# Designing a minibinder for a Catenibacterium flavodoxin domain

An exposed strand edge offers backbone hydrogen bonds to any partner that can lie alongside it. At this site the edge is flanked by helices that mix acidic, polar and hydrophobic side chains, so a binder must pair with the backbone while compensating the polar groups it takes out of water. The target is a flavodoxin domain-containing protein from Catenibacterium, and the binder has 79 residues. All structures and outcomes here are computed predictions, untested by experiment.

Target sequence: MNIAIVYSHTSKYAHILASQMAKTARTQAIPFQDFDFHAHVDLLVLGFDCPCFGKPKEVEQFIMHLNRHYVKNIALFSTFMFSSKALDDISDLCMKQDLPLMREQYCCKLPIELHAHLSDNAINGGVIYVDDMINICRDYY

Starting binder: GLREELERNGHRYLLRTELEEREFNGEPFTPAAVISTDLDDPSANDVIFKLPEPSSDAEALERGRRYVRRILTREELLQ

Predicted structure:
């Protein structure tokens, strides 16, 4: 099973989560710009930090290049400080584009503070989420 | 939504469920979210699992409880 773990290059916290998720998936986390849109992928794990304001334009542009001929399943994760609405907006875009979006999603709320950190529990939650998505995809094959 | 406290490793965690009403192309869509909050560490992140449309809050809470227990078990092994 081919697994890709990608993150928005400006997303500090999604990068941390993606790096830990990559260990359990036995792959490397790569930024969006390094992803090969013509490689066949059974599970694409895609993460970003929800913006505090405005739209997640880099994520939207990445989604517009995806194609269900090459990608069989998409699992979304995010972080947010104020609102996770961007995760919902990206989910809606995936569905509008007829992309194979998995309904199970993970996110964690960052505290509203200077130098917020991801707790061990948030990281473990992300790793467990990816492990579950891998298992679901294997059960289909 | 439902609420439950659980305690592990000296910390109290609040698990709660939320049902969201969403639409896509006029079709109703009601995902459940399970939110875990560490009541004894204000700097800890809330952990949120969004789940397939469950048949009840109780099912969503039970799945969230399993995720939290797995998180706490993994943390013990890393120590």
């Amino acid at each position: 099973m081919n697994i890709a773990i990608v993150y928005s290059h400006t997303s500090k916290y999604a990068h941390i989560l993606a790096s830990q998720m990559a260990k359990t998936a036995r792959t490397q986390a790569i930024p969006f710009q390094d992803f090969d849109f013509h490689a066949h992928v059974d599970l694409l794990v895609l993460g970003f930090d929800c913006p505090c304001f405005g739209k997640p334009k880099e994520v939207e542009q990445f989604i517009m290049h995806l194609n269900r001929h090459y990608v069989k399943n998409i699992a979304l994760f995010s972080t947010f400080m104020f609102s996770s609405k961007a995760l919902d907006d990206i989910s809606d875009l995936c569905m509008k584009q007829d992309l194979p979006l998995m309904r199970e999603q993970y996110c964690c709320k960052l505290p509203i503070e200077l130098h917020a950190h991801l707790s061990d529990n948030a990281i473990n939650g992300g790793v467990i989420y990816v492990d579950d998505m891998i298992n679901i995809c294997r059960d289909y094959y | 939504g439902l609420r439950e406290e659980l305690e592990r490793n000296g910390h109290r965690y609040l698990l709660r469920t939320e049902l969201e009403e969403r639409e896509f192309n006029g079709e109703p869509f009601t995902p459940a979210a399970v939110i875990s909050t560490d009541l004894d560490d204000p700097s800890a992140n809330d952990v949120i699992f969004k789940l397939p449309e469950p048949s009840s809050d109780a099912e969503a809470l039970e799945r969230g409880r399993r995720y939290v227990r797995r998180i706490l078990t993994r943390e013990e092994l890393l120590q």

Initially, binder residues 46 to 50 pair with the target strand from Q105 to K109. Each design modifies the working design, meaning the best so far, and its changes are kept only if it improves on it.

## 1. Y13R/R22D/R70V

On the binder's strands, Y13 hydrogen-bonds to target N121 and R22 forms salt bridges with target D88 and D92. Binder R70, in the first helix, lies against target I128 and pairs with D132. Predicted affinity falls sharply, and no reliable binding pose emerges. An aspartate facing acidic residues probably repels them, though the other changes may contribute.

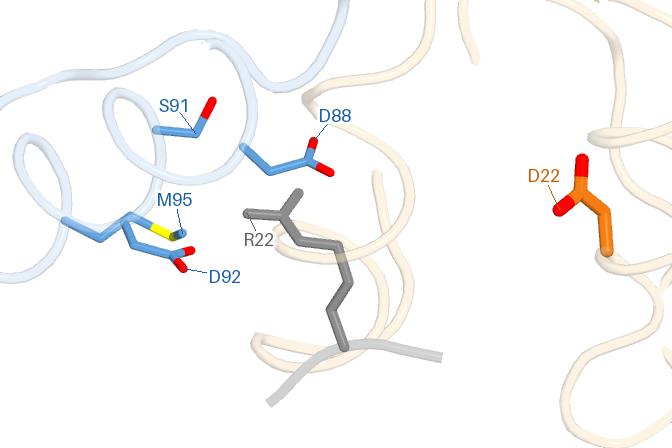
R22D overlaid on the earlier pose near target D88, S91, D92 and M95, with the old side chain gray, the new one orange and target residues blue. The close-ups each come from a single predicted structure, whose polar contacts are dashed; the text goes by what most predictions agree on, which may be fewer bonds.

## 2. S43M/I71S

Both binder positions lie in loops: S43 grazes target P111 and E113, while I71 nestles against target N121, N124, G125 and I128. Predicted affinity is far lower, and the binder cannot be placed with confidence. Serine may be too small to cover this patch of helix.

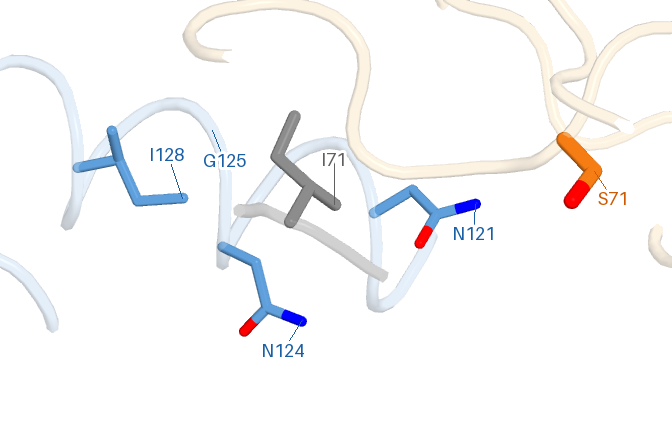
I71S overlaid on the earlier pose beside target N121, N124, G125 and I128.

## 3. R22T/F29Q/R70V

Binder R22 pairs with target D88 and D92, and binder R70 with target D132. The binder's strand residue F29 only brushes target R103. Predicted affinity falls steeply, leaving no dependable pose. Since no negative charge is added, losing the arginines' salt bridges may be damaging enough.

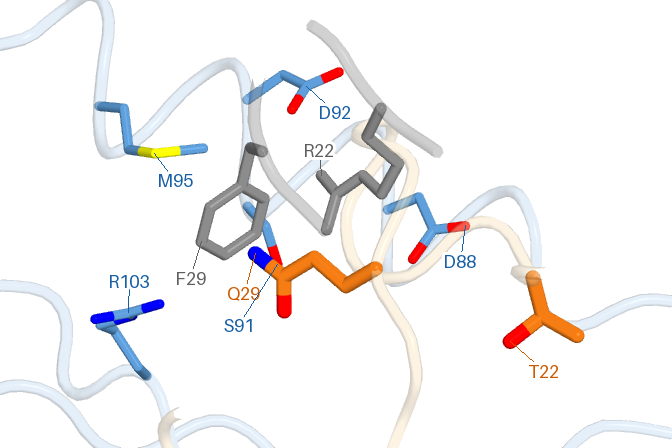
R22T/F29Q overlaid on the earlier pose near target D88, D92 and R103.

## 4. K50M/E53R

K50, on the binder's pairing strand, bonds to the backbone of target Q105 and forms a salt bridge with D88. Binder loop residue E53 pairs with target R103. Predicted affinity is essentially unchanged. M50 keeps the backbone bond, but these salt bridges disappear, as does the one from binder R22 to target D92. The original charges at 50 and 53 therefore seem dispensable.

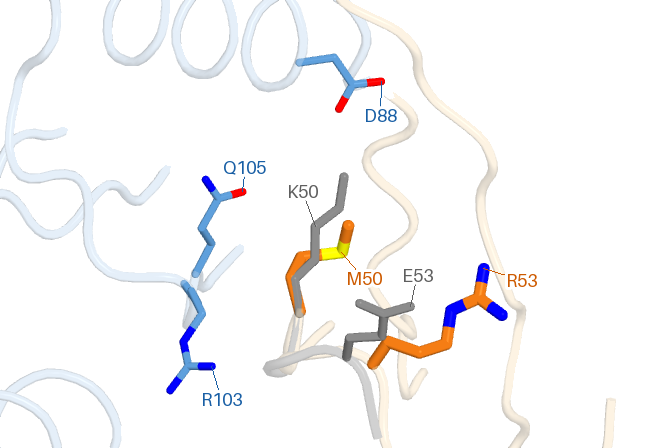
K50M/E53R with target D88, R103 and Q105.

## 5. N45H/D46S/R70Q

In a binder loop, N45 hydrogen-bonds to target K109 and S119, and D46 pairs with K109 through the backbone. Binder R70 contacts target I128 and D132. Predicted affinity falls. H45 spreads over nearby target residues and bonds to the H117 backbone instead, S46 preserves the pairing, and Q70 loses the salt bridge. Either the rearranged loop bonds or the missing charge could be responsible.

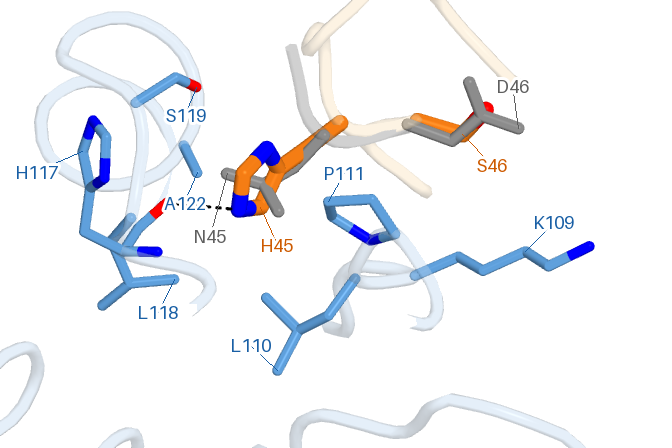
N45H/D46S with target K109, H117, S119 and their neighbors.

## 6. R63Y/R70V/I71T

R63, in the binder's first helix, scarcely reaches target E104, while binder R70 and I71 both cover target I128. Predicted affinity is much lower, with no trustworthy pose. Shorter side chains at 70 and 71 plausibly give up helix packing along with the attraction to target D132.

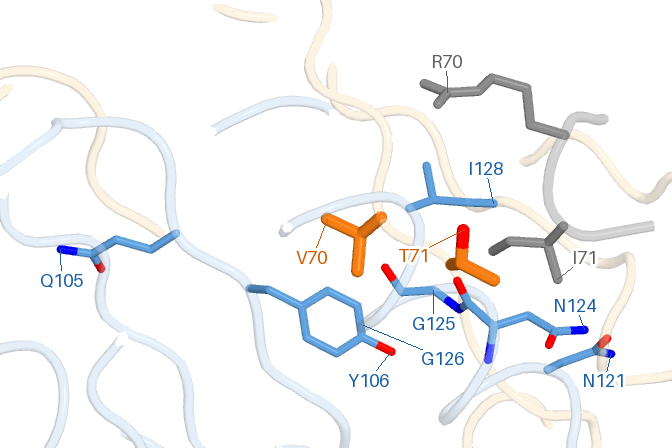
R70V/I71T overlaid on the earlier pose near target N121, N124, G125 and I128.

## 7. N45H/K50Y/P52R

Binder N45 bonds to target K109 and S119, binder K50 pairs with target D88, and binder loop residue P52 rests on target E104. The result is lower predicted affinity. Yet Y50 gains contacts with target S84, L87 and C107, and R52 forms salt bridges with target D88 and D92. H45 again trades away the asparagine's hydrogen bonds, making it a suspect shared with design 5.

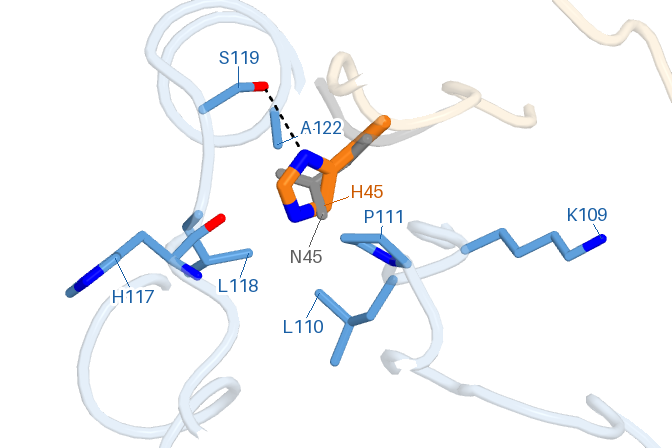
N45H among target K109, P111, H117, L118 and S119.

## 8. V47L/L78Y

V47, on the pairing strand, sits against target Y106 and A122. L78, in the binder's last helix, hardly meets target N124. Predicted affinity holds about level. L47 exchanges target Y106 for N121, and Y78 makes no lasting contact. Position 47 apparently has room for a slightly larger aliphatic group.

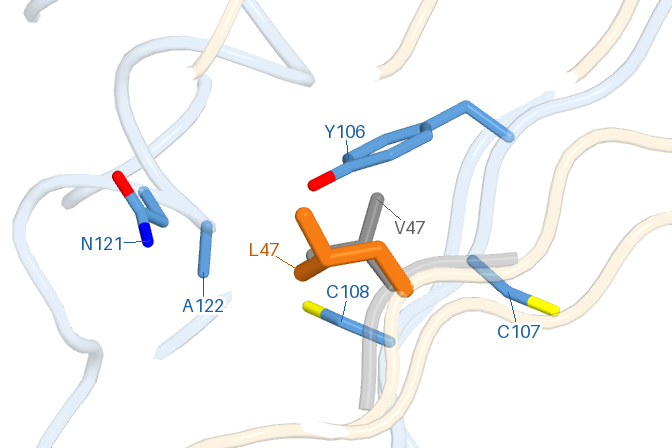
V47L with target Y106, N121 and A122.

## 9. D46M/R70I/I71N

Binder D46 pairs with the backbone of target K109, while binder R70 and I71 lie on the target helix around I128. Predicted affinity falls a long way, and the pose becomes uncertain. Methionine can still make a backbone bond, so the lost charge at 70 and reduced bulk at 71 are likelier causes.

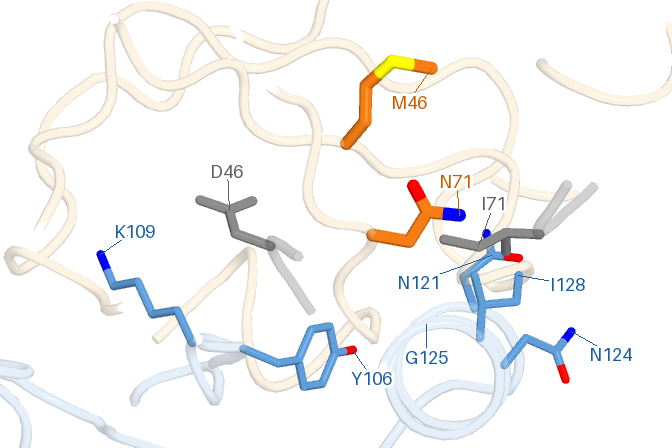
D46M/I71N overlaid on the earlier pose near target K109, N121, N124 and I128.

## 10. I48V/R70K/I71H

Binder strand residue I48 touches target F80 and pairs with C107. Binder R70 reaches target I128 and D132, and I71 covers the target helix from N121 to I128. Predicted affinity rises sharply, and this becomes the working design.

V48 and K70 preserve their predecessors' contacts, while H71 rests on target N124 alone. Elsewhere, the backbone of binder N45 gains hydrogen bonds to target S119 and N121. The binder may be settling into a better fit, but the contacts do not reveal which change matters most.

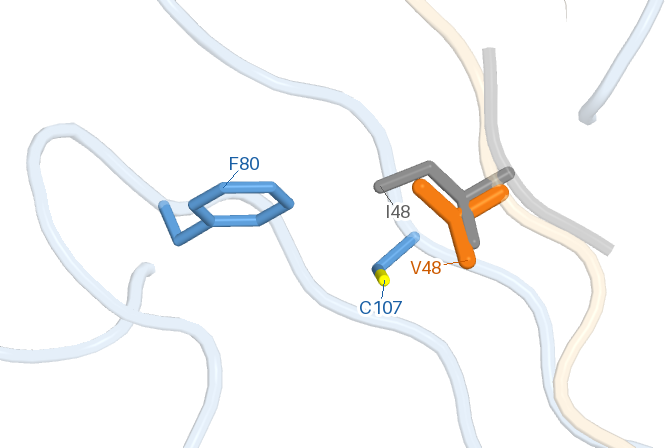
I48V against target F80 and C107.

## 11. L51F/K70E

Binder strand residue L51 leans on target E104, and binder K70 lies across target I128 to pair with D132. Predicted affinity is lower. F51 keeps the same partner, whereas E70 puts a negative charge beside D132. Repulsion is the likely cost, even though binder R66 now pairs with that aspartate.

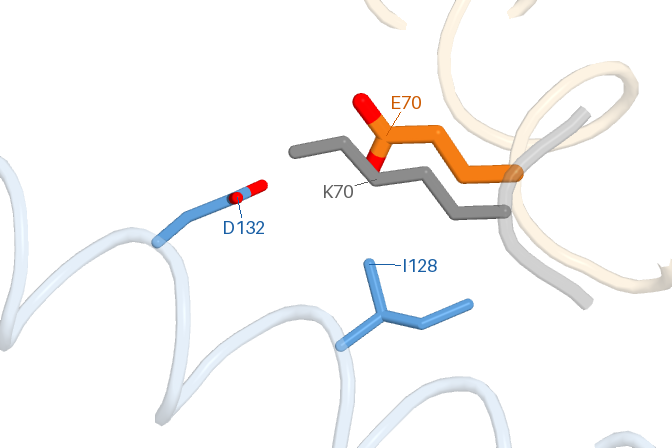
K70E beside target I128 and D132.

## 12. R22L/L51I/P52A

Binder R22 bridges target D88 and D92, while binder L51 and P52 touch target E104 and R103, respectively. Predicted affinity falls heavily, without a credible pose. Every design replacing R22 has fared this way, which suggests that the acidic pair needs its positive charge, although R22 is never changed alone.

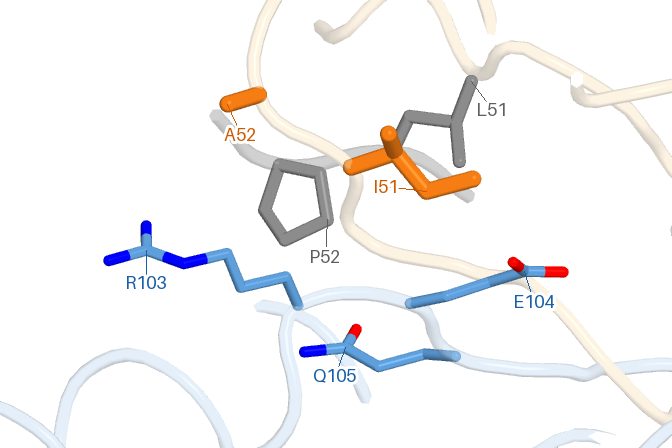
L51I/P52A overlaid on the earlier pose along target R103, E104 and Q105.

## 13. V47Q/P52K/H71S

Binder V47 contacts target Y106 and N121, while binder P52 and H71 meet target R103 and N124, respectively. Predicted affinity comes out lower. Q47 adds a hydrogen bond to N121 and K52 a salt bridge to target D88, but S71 only skims the helix, and binder Y67 loses its bonds to N121. A looser hold on that helix may outweigh the gains.

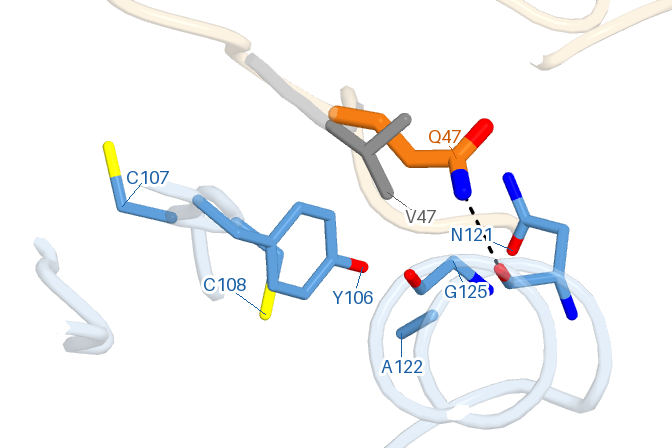
V47Q near target Y106, N121 and A122.

## 14. A44E/F49M/R63Y

Binder loop residue A44 lightly touches target S119 and N121, and binder strand residue F49 lies against target Y106. Binder R63 now pairs with target E104 and D132. Predicted affinity is far lower. E44 makes little contact, M49 still meets Y106, and Y63 hydrogen-bonds to D132. Binder N45 loses bonds to target K109, S119 and N121, so a disturbed loop may be to blame, perhaps alongside poorer aromatic packing.

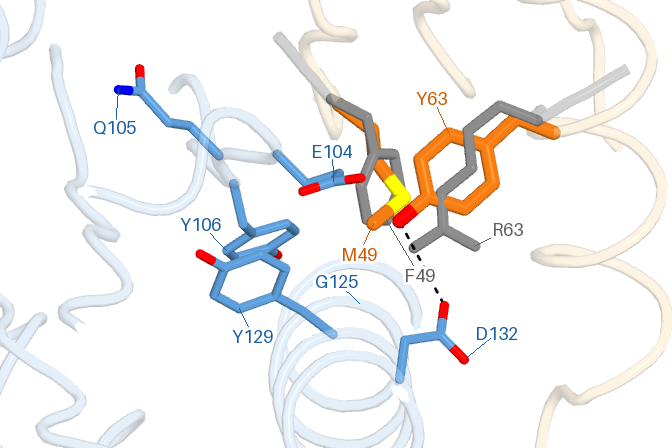
F49M/R63Y with target E104, Y106, Y129 and D132.

## 15. D46Q/P52V

Binder D46 pairs with the backbone of target K109, and binder P52 rests on target R103. Predicted affinity barely moves. Q46 retains the pairing, which needs no particular side chain. Valine, unlike proline, has a backbone NH, and V52 gains a backbone bond with R103, though without evident benefit.

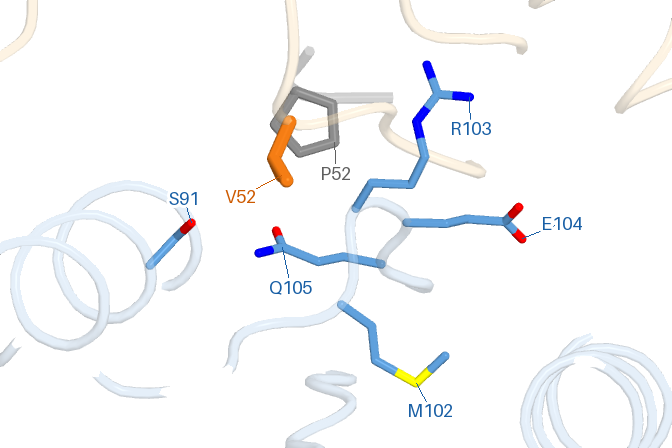
P52V beside target R103, E104 and Q105.

## 16. A44H/E53Y

Binder A44 is just within reach of target S119 and N121, and binder E53 forms a salt bridge with target R103. Predicted affinity falls. H44 presses against S119 and N121, Y53 lies on target L101 and R103, and binder N45 loses its backbone bond to S119. Because design 4 tolerates losing the E53 salt bridge, crowding at 44 is a plausible explanation.

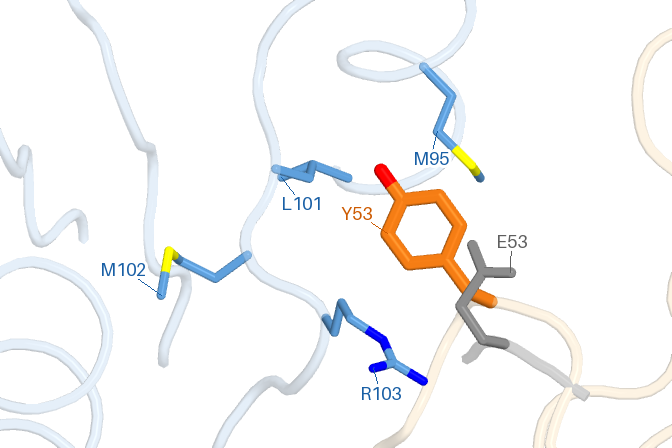
E53Y with target M95, L101, M102 and R103.

## 17. P52A/L72K

Binder P52 touches target R103, and binder loop residue L72 bonds through its backbone to target N124. Predicted affinity is higher, so both changes join the working design. K72 keeps its bond, and A52 adds backbone bonding to R103. Extending the strand pairing with a small side chain may help, but V52 also makes that bond without a gain, so K72 could share the credit.

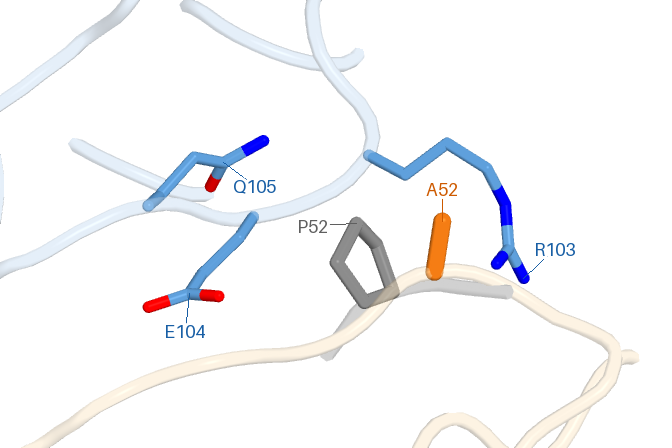
P52A alongside target R103, E104 and Q105.

## 18. E20R/A33K/R63L

Binder loop residue E20 sits near the similarly charged target D88, and binder strand residue A33 has no stable target contact. Binder R63 pairs with target E104 and D132. Predicted affinity rises, and all three changes are carried forward. R20 forms a salt bridge with D88, K33 stays off the interface, and L63 still touches E104 without the salt bridges. Turning repulsion into attraction at 20 is the likeliest reason, though it is not tested separately.

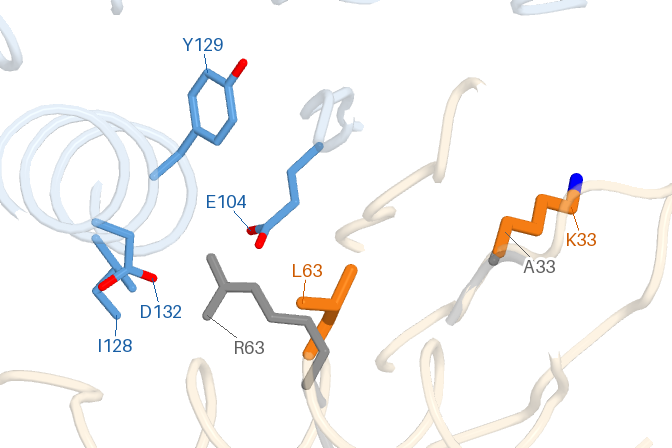
A33K/R63L with target E104, I128, Y129 and D132.

## 19. F49W/K50R/E53D

Binder F49 contacts target Y106 and Y129, binder K50 bonds to target S84, D88 and Q105, and binder E53 pairs with target R103. Predicted affinity stays about the same, and the working design stands. W49 keeps Y106 and bonds to the backbone of target G125, while R50 and D53 retain their salt bridges. Preserving ring character and charge probably makes these changes tolerable.

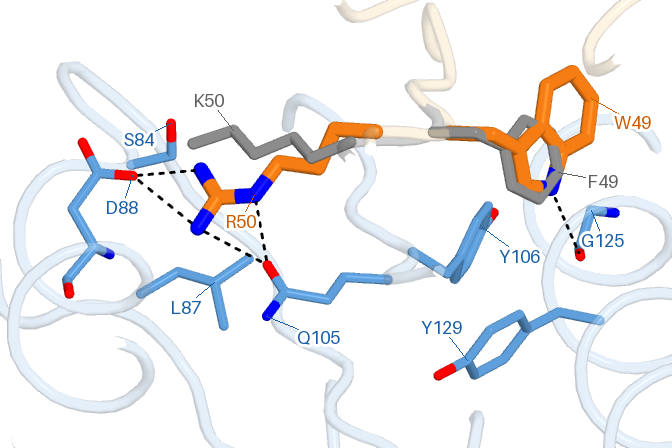
F49W/K50R with target S84, D88, Q105, Y106, G125 and Y129.

## What this target wants from a binder

Design 18 is the best overall, with far higher predicted affinity than the start. It carries E20R/A33K/I48V/P52A/R63L/R70K/I71H/L72K.

Final binder: GLREELERNGHRYLLRTELREREFNGEPFTPAKVISTDLDDPSANDVVFKLAEPSSDAEALELGRRYVRKHKTREELLQ

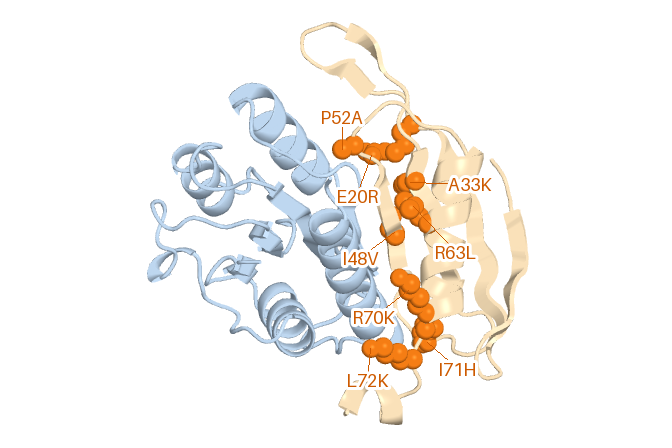
The final complex, with the target pale blue, the binder pale orange and side chains that differ from the start as orange spheres.

The predictions favor a binder whose residues 46, 48, 50 and 52 pair through the backbone with target K109, C107, Q105 and R103. Along that stretch they favor aliphatic side chains at 47 and 48, an aromatic ring at 49 against target Y106, and alanine at 52. Binder positions 46, 50 and 53 appear more forgiving.

On either flank, positive charge is favored: arginines at binder 20 and 22 for the target's D88 and D92 patch, and lysine at binder 70 for target D132. Binder N45 supplies hydrogen bonds beside a small A44, while binder Y67 and H71 cover the target helix around N124. Binder F24 lies on target M95 and K96, although neither it nor Y67 is ever varied.

The predictions argue against removing the positive charge at 22 or 70, shrinking 71, enlarging 44, or placing histidine at 45 or tyrosine at 63. Since every design combines changes, these preferences remain inferences, and extra contacts alone do not ensure higher predicted affinity.